# Redesigning a helical minibinder against Pedobacter RuvC

The surface that this binder covered on the Holliday junction resolvase RuvC from Pedobacter had a hydrophobic center, where several strands met a helix. Loops bordered it, some from near the target's N terminus and one from near its C terminus.

Target sequence: MEANNFIDREKTQGLHHRITLPQLVYVIGIDPGTKTGLAIYDKVSKQLTVVCTLKVHEAFDVVKKVSETARQHNVKMFVRVEDARKRKRYGPNSNAKQQGAGAIKIQCKQWEEFLLSEGISFDLVAPAQIKTKVDAKKFKMITGWSARTSNHGRDAAMLVYGL

Starting binder, 91 residues: MKKLRKEARRILIDLIVLLVEIFIHGEQRLQREYEEVIRRGDDKERDRLAEKLQEKFKRFMKKFQKFAQDVFHVAQEIIEKAYEKEERDDD

Co-folded model of the target and the binder:
């Protein structure tokens, strides 16, 4: 079977120009929580195609169905999940963060188990690795996404934008 | 009213998946058209034509992203109006 050959389309060695289209790669960002952030980034176009906030079971359904669609079309897909289980315990606490931390950690475990069970490629990202939370105005300036967003959707998008 | 919100959310999920599929299909169709032009192109015009088609591809993908953003905007407004109506009816 011949591999996808965007790079190899030139038939003669040493040609001065190689103009190829890269293989499609979609990256899904997940910000776990009762309100789950979900974003999809198209690495070829360097554009976000989805930024939204969903209930957890809705997000699982979307990821499963998108993964099946990507597989059917031979599109590479990869998921990045912010993993609250990797947060440092000695950092400053807030009452709101502390009250929700256990539930979010359980959901991070559920995301990992779901992705493993579906055979979907993924990465678990420590919160410290995520440099910037952005408001809607700055998010639009950085990404070009002008539709309304919640902080959950923006956080999911920032996991993947620019990769 | 709870049924209306549940149906609106199901439609949102289906719409997300449909948009992704349309995006993939359209993007791959453009890639195939681009590859065909390169394969059949005249040697002395091939590079210029490929560059023009690559720019057409980038512009098309930007327009498609804008379309997706507009669809999400409308869907979000519908969902919010359903929630606002339920709150008024409860009072």
């Amino acid at each position: 079977m011949e591999a996808n050959n965007f790079i190899d389309r030139e038939k003669t060695q040493g040609l001065h120009h190689r103009i190829t289209l890269p293989q499609l790669v979609y990256v899904i960002g997940i910000d776990p929580g009762t309100k789950t952030g979900l974003a999809i980034y198209d690495k070829v176009s360097k554009q976000l195609t989805v930024v939204c906030t969903l209930k957890v079971h809705e997000a699982f359904d979307v990821v499963k169905k998108v993964s099946e669609t990507a597989r059917q079309h031979n599109v590479k897909m990869f998921v990045r999940v912010e993993d609250a289980r990797k947060r440092k315990r000695y950092g400053p606490n807030s009452n709101a963060k502390q009250q929700g931390a256990g539930a979010i950690k359980i959901q991070c475990k559920q995301w990992e188990e779901f992705l493993l069970s579906e055979g979907i490629s993924f990465d678990l990202v420590a919160p410290a690795q995520i440099k910037t939370k952005v408001d809607a105005k700055k998010f639009k300036m950085i990404t070009g996404w002008s539709a309304r967003t919640s902080n959950h959707g923006r956080d999911a998008a920032m996991l993947v934008y620019g990769l | 009213m709870k049924k209306l919100r549940k149906e609106a959310r199901r439609i949102l999920i289906d719409l997300i998946v449909l948009l992704v599929e349309i995006f993939i299909h359209g993007e791959q169709r453009l890639q195939r058209e681009y590859e065909e032009v390169i394969r059949r192109g005249d040697d002395k015009e091939r590079d210029r034509l490929a560059e023009k088609l690559q720019e057409k591809f980038k512009r098309f993908m930007k327009k498609f992203q804008k379309f997706a953003q507009d669809v999400f905007h409308v869907a979000q407004e519908i969902i919010e109006k359903a929630y606002e109506k339920e709150e008024r009816d409860d009072d």

All structures and binding outcomes described here came from computation, and none was measured in an experiment.

Binder helix 1 lay across target V50, L54, V62 and Y26 and continued toward the loop bearing I19 and L21. Helix 2 followed target V44 to V50 and the loop from G144 to R148. Each variant was made from the running best and compared with it, and its edits were carried forward only if it ranked higher.

## The central patch and its periphery

The first variant combined I16E, I24L and Q65L, and its predicted affinity fell sharply. Binder I16 had rested on target V50, L54 and V62, I24 on target Y26, H73 and V75, and Q65 had hydrogen-bonded to the target L48 backbone. The variant could not be placed reliably on the target. Burying a charge and losing a hydrogen bond were plausible costs, but no single edit could be blamed.

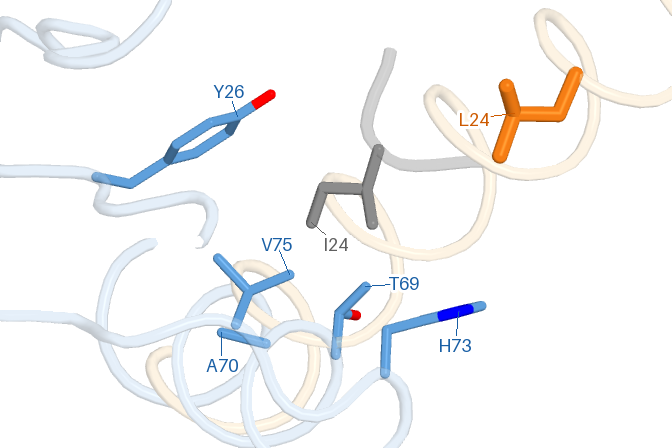
I24L, laid onto the starting pose near target Y26, H73 and V75, with the old side chain gray, the new one orange and target residues blue. Here and below, any dashes link polar atoms that lie close in one sampled model; the text goes by what most predictions agree on, which may be fewer bonds.

D47E, in helix 2, left the ranking about the same and was not kept. The aspartate had no stable partner, whereas the longer glutamate formed a salt bridge with target R9. Such a pair may be worth little at the periphery, where water competes for both charges.

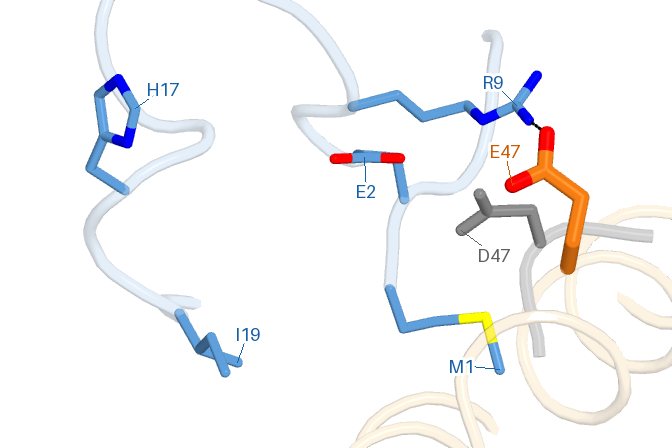
D47E near target R9, H17 and I19.

With E35Q in helix 1, predicted affinity was essentially unchanged. The glutamate had made no lasting contact, and the glutamine only grazed target L21. A salt bridge also appeared between binder E77 and target R148, to no evident benefit.

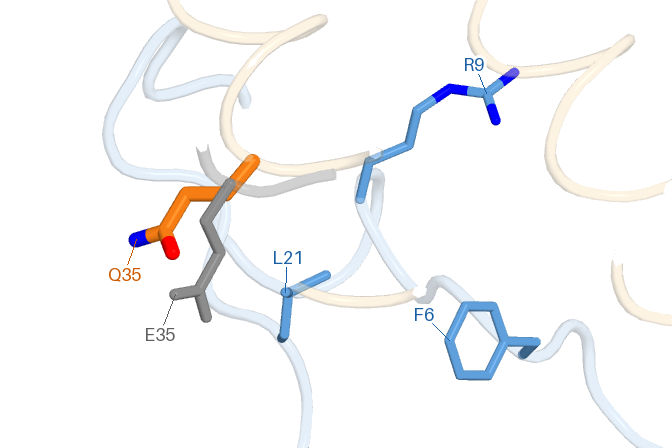
E35Q beside target F6, R9 and L21.

V17Q, E35W and F72N together ranked level with the starting design. Binder Q17 stayed against target K65 and added a hydrogen bond to T69, while W35 covered target I19, L21 and P22. Binder N72 kept the phenylalanine's contacts with target V50 and W145 and bonded to the backbone of T49 and V51. However, the binder shifted, and its Q31 and Y34 left target L21. Gains and losses may have cancelled, and the edits were dropped.

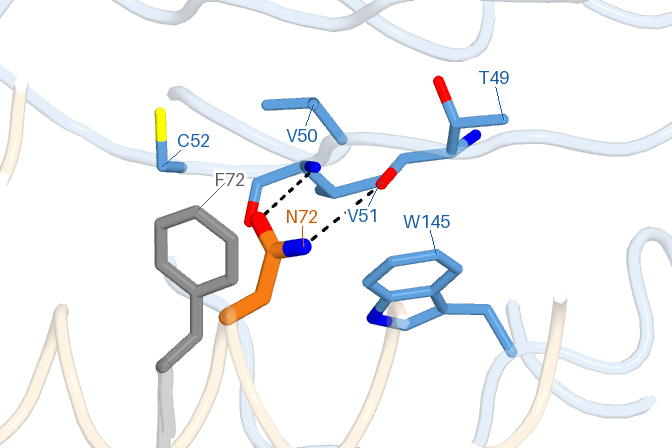
F72N among target T49, V50, V51 and W145.

## The N-terminal loop and neighboring strands

Y34W made no appreciable difference to predicted affinity. The tyrosine, on helix 1, had touched target I19 and L21, but the tryptophan touched only I19, and binder Q31 also lost L21. The larger ring thus found no additional partner.

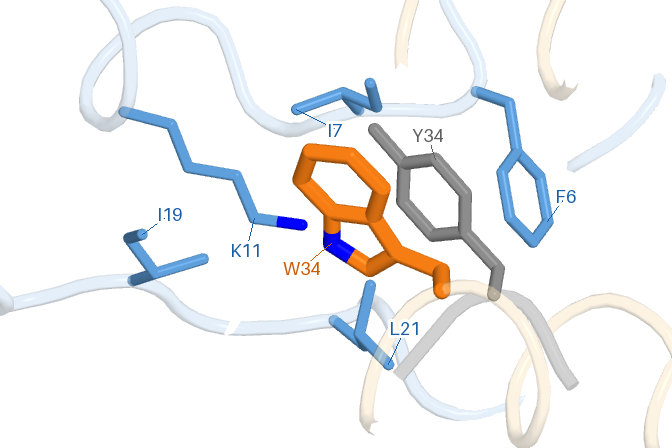
Y34W near target F6, I7, I19 and L21.

The E27N variant was predicted to bind more weakly. Asparagine still lay against target L24 and removed a negative charge from beside target D42, but the glutamate's hydrogen bond to target Y26 was gone, and binder Q28 slipped off L24. Here those losses apparently outweighed any relief from repulsion.

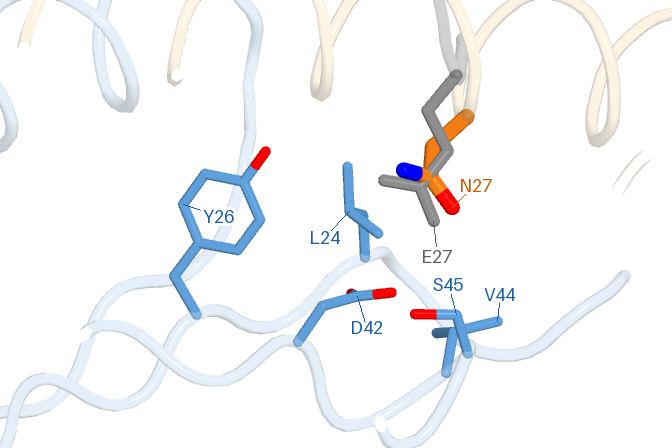
E27N with target L24, Y26 and D42.

F23V raised predicted affinity and became the running best. The phenylalanine on helix 1 had leaned on target T49. The smaller valine met target Y26 instead, and binder F64 from helix 2 took over the T49 contact. Removing the bulky ring probably let the two helices settle better against the strands.

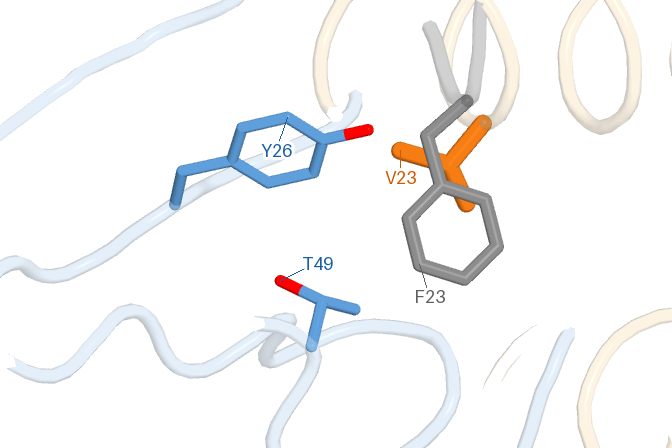
F23V with target Y26 and T49.

Q65G, made on this new background, ranked lower. The glutamine had bonded to the target L48 backbone and rested on W145, whereas glycine hardly reached target Q47. Binder L12 and I16 also lost target L54, and V23 lost target Y26. Removing this helix 2 side chain seemed to loosen helix 1 as well, and glycine's flexibility may have added to the cost.

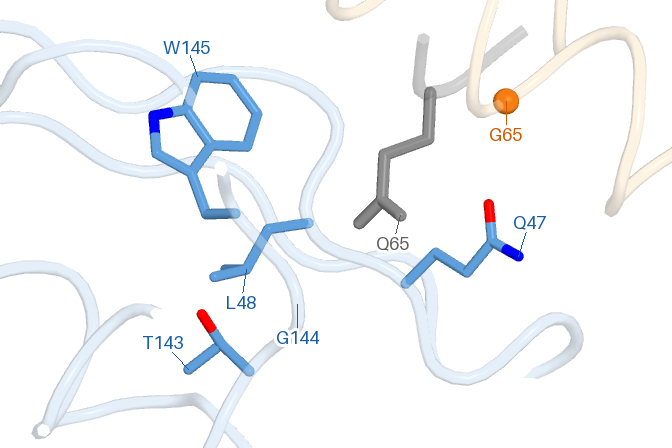
Q65G near target Q47, L48 and W145.

Predicted affinity fell steeply with Q31E. The glutamine had fitted among target F6, L21 and L24 and hydrogen-bonded to the P22 backbone, while glutamate kept only a glancing contact with L21. A proline backbone can accept a hydrogen bond but cannot donate one, so replacing the amide with a carboxylate likely broke the pairing. The bond from binder E27 to target Y26 disappeared too.

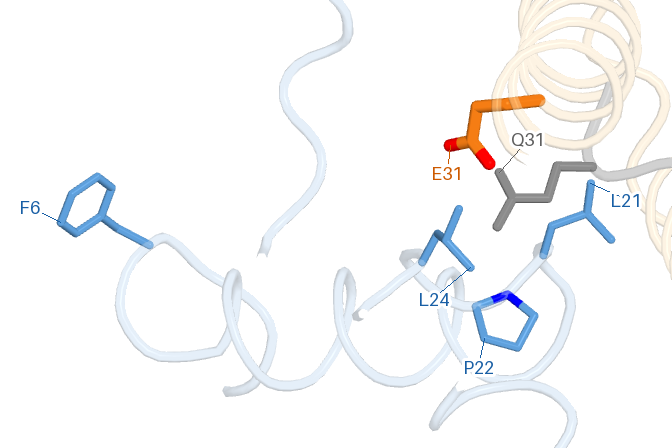
Q31E among target F6, L21, P22 and L24.

## The hydrophobic center and flanking loops

I16F ranked far lower than the running best. Isoleucine had bridged target V50, L54 and V62, but phenylalanine touched only C52. Nearby, binder R9, L12 and I13 lost their packing against target E58, L54 and V62, respectively. The ring was probably too large for the site and displaced this stretch of helix 1, suggesting that hydrophobicity alone was insufficient.

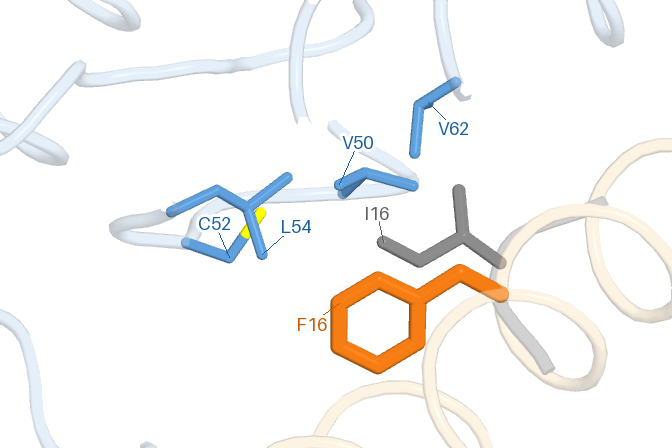
I16F with target V50, C52, L54 and V62.

A variant carrying Q28N, Y34K and E77Q was predicted to bind much more weakly. The shorter N28 lost the hydrogen bond to the target H73 backbone. Binder K34 retained neither the tyrosine's packing against target I7, I19 and L21 nor its bond to the I19 backbone. Position 77 had no stable contact before or after. Losing the aromatic ring was a plausible cause, although Y34K was never tested alone.

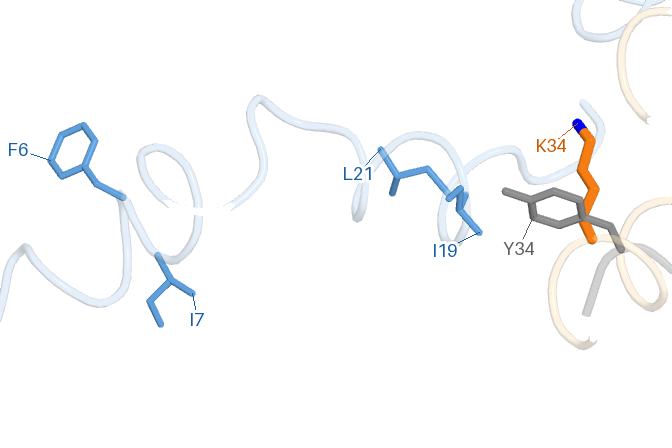
Y34K near target F6, I7, I19 and L21.

F57Y, in helix 2, ranked higher and joined F23V in the running best. Tyrosine preserved the ring's contacts with target F6 and S45 and added a hydrogen bond to the S45 backbone. The gain likely came from a hydroxyl that found a partner without disturbing the existing packing.

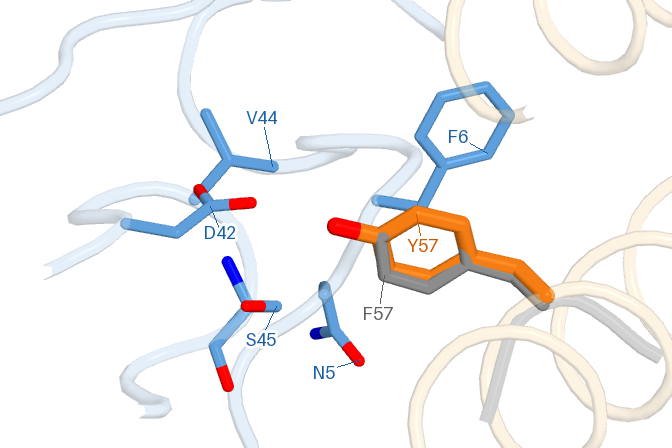
F57Y beside target F6, V44 and S45.

Predicted affinity held steady with Q28V, which was not retained. Valine could not make the glutamine's bond to the target H73 backbone and only brushed L24 and H73. Either that bond mattered little, or new packing elsewhere, including binder I13 on target L54, made up for it.

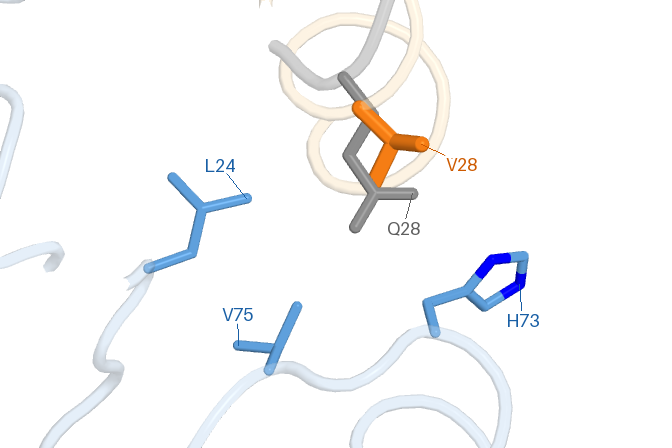
Q28V near target L24, H73 and V75.

I24N caused a large fall in predicted affinity. The isoleucine had nestled among target Y26, H73 and V75. Asparagine hydrogen-bonded to Y26 and still touched H73, but it lost V75, and binder Q28 and Q31 came away from target L24 and F6, respectively. Polar bonding appeared to be a poor substitute for filling this largely nonpolar pocket.

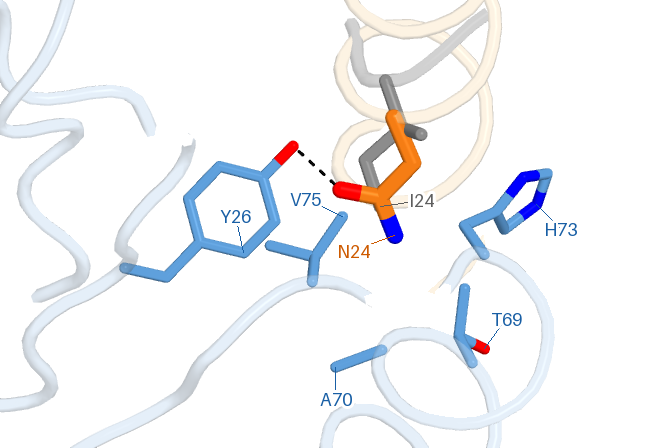
I24N among target Y26, H73 and V75.

## The strand edge and C-terminal loop

When E27N, M61G and Q65R were introduced together, predicted affinity rose, and all three entered the running best. Binder N27 now hydrogen-bonded to both target Y26 and D42, replacing a like-charge encounter with a polar pairing. Binder G61 largely gave up the methionine's contact with target S45. Binder R65 traded the bond to the target L48 backbone for bonds to Q47 and the G144 backbone, while lying against G144 and W145.

Because E27N alone had ranked lower on the starting design, its value may have depended on its neighbors. Perhaps the loss of bulk at binder position 61 let the helices reseat, but the gain could not be assigned to any one edit.

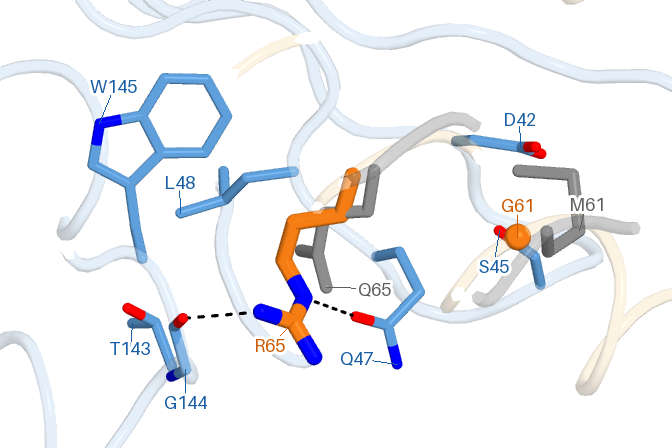
Q65R and M61G with target S45, Q47, G144 and W145.

The combination of I13V, Y57F and Q69E ranked about the same and was set aside. Binder V13 kept target E58 and V62, and E69 kept the hydrogen bonds to target S146. Binder F57 held target P22 and V44 but lost L24. In the running best, Y57 had already ceased to bond to target S45, which could explain why removing its hydroxyl was tolerated here.

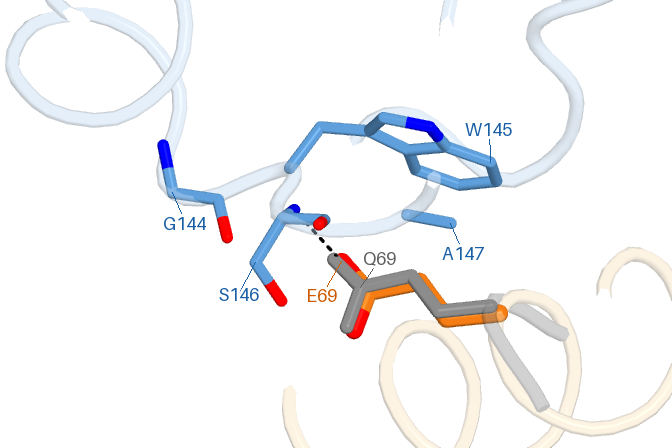
Q69E beside target W145, S146 and A147.

R65K lowered predicted affinity. Lysine kept the bond to target Q47 and the packing against G144 and W145, but its backbone partner changed from G144 to T143. Farther away, binder V23 lost target T49 and I38 lost target L21. Since the charge was unchanged, arginine's reach and flat, hydrogen-bonding guanidinium group probably mattered.

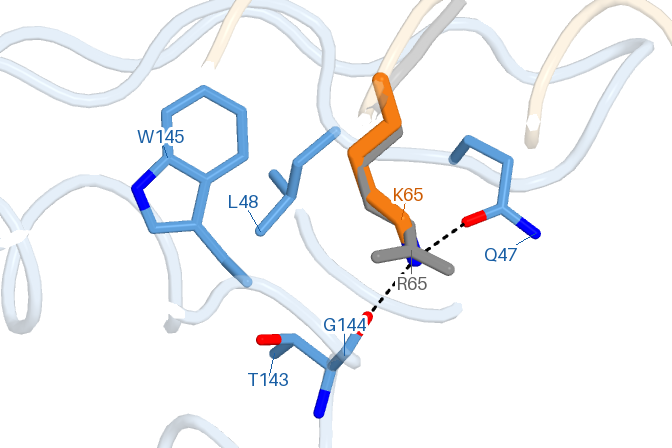
R65K near target Q47, T143, G144 and W145.

## The pocket beside target Y26

With I24L as its only edit, the next variant was predicted to bind more weakly. Leucine kept the isoleucine's contacts with target Y26, H73 and V75 and added T69, so the contacts did not explain the decline. A subtler preference for isoleucine's branching was one possibility.

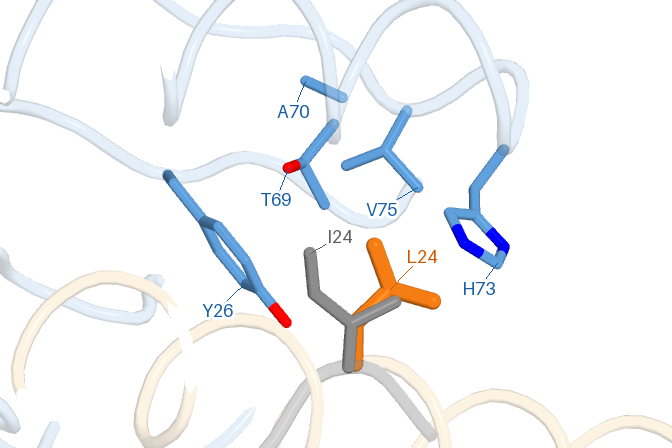
I24L among target Y26, T69, H73 and V75.

## The whole interface

The best design overall carried F23V, E27N, F57Y, M61G and Q65R. It ranked far higher than the starting design, and its interface was predicted with confidence.

Final binder: MKKLRKEARRILIDLIVLLVEIVIHGNQRLQREYEEVIRRGDDKERDRLAEKLQEKYKRFGKKFRKFAQDVFHVAQEIIEKAYEKEERDDD

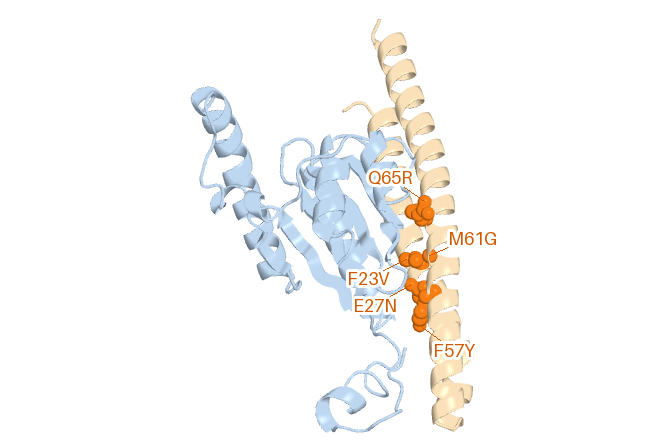
The final complex, with the target pale blue, the binder pale orange and side chains that differ from the start as orange spheres.

At the center, the predictions favored closely fitting aliphatic side chains: binder I16 against target V50, L54 and V62, and binder I24 against target Y26, H73 and V75. Between the binder's helices, a small valine at 23 was preferred to phenylalanine, with binder F64 meeting target T49.

Around that center, they favored a neutral glutamine at binder 31, aromatic rings at 57 and probably 34, and arginine at 65 to span target Q47 and the G144 backbone. Binder N27, facing target Y26 and D42, was supported only in company with G61 and R65. Binder positions 28, 35 and 47 tolerated the single edits tried there without improving.

The changes they disfavored were a bulky ring at binder 16, asparagine or even leucine at 24, a negative charge at 31, and glycine or lysine at 65. Extra hydrogen bonds and peripheral salt bridges did not reliably raise predicted affinity, particularly when hydrophobic packing was lost in exchange.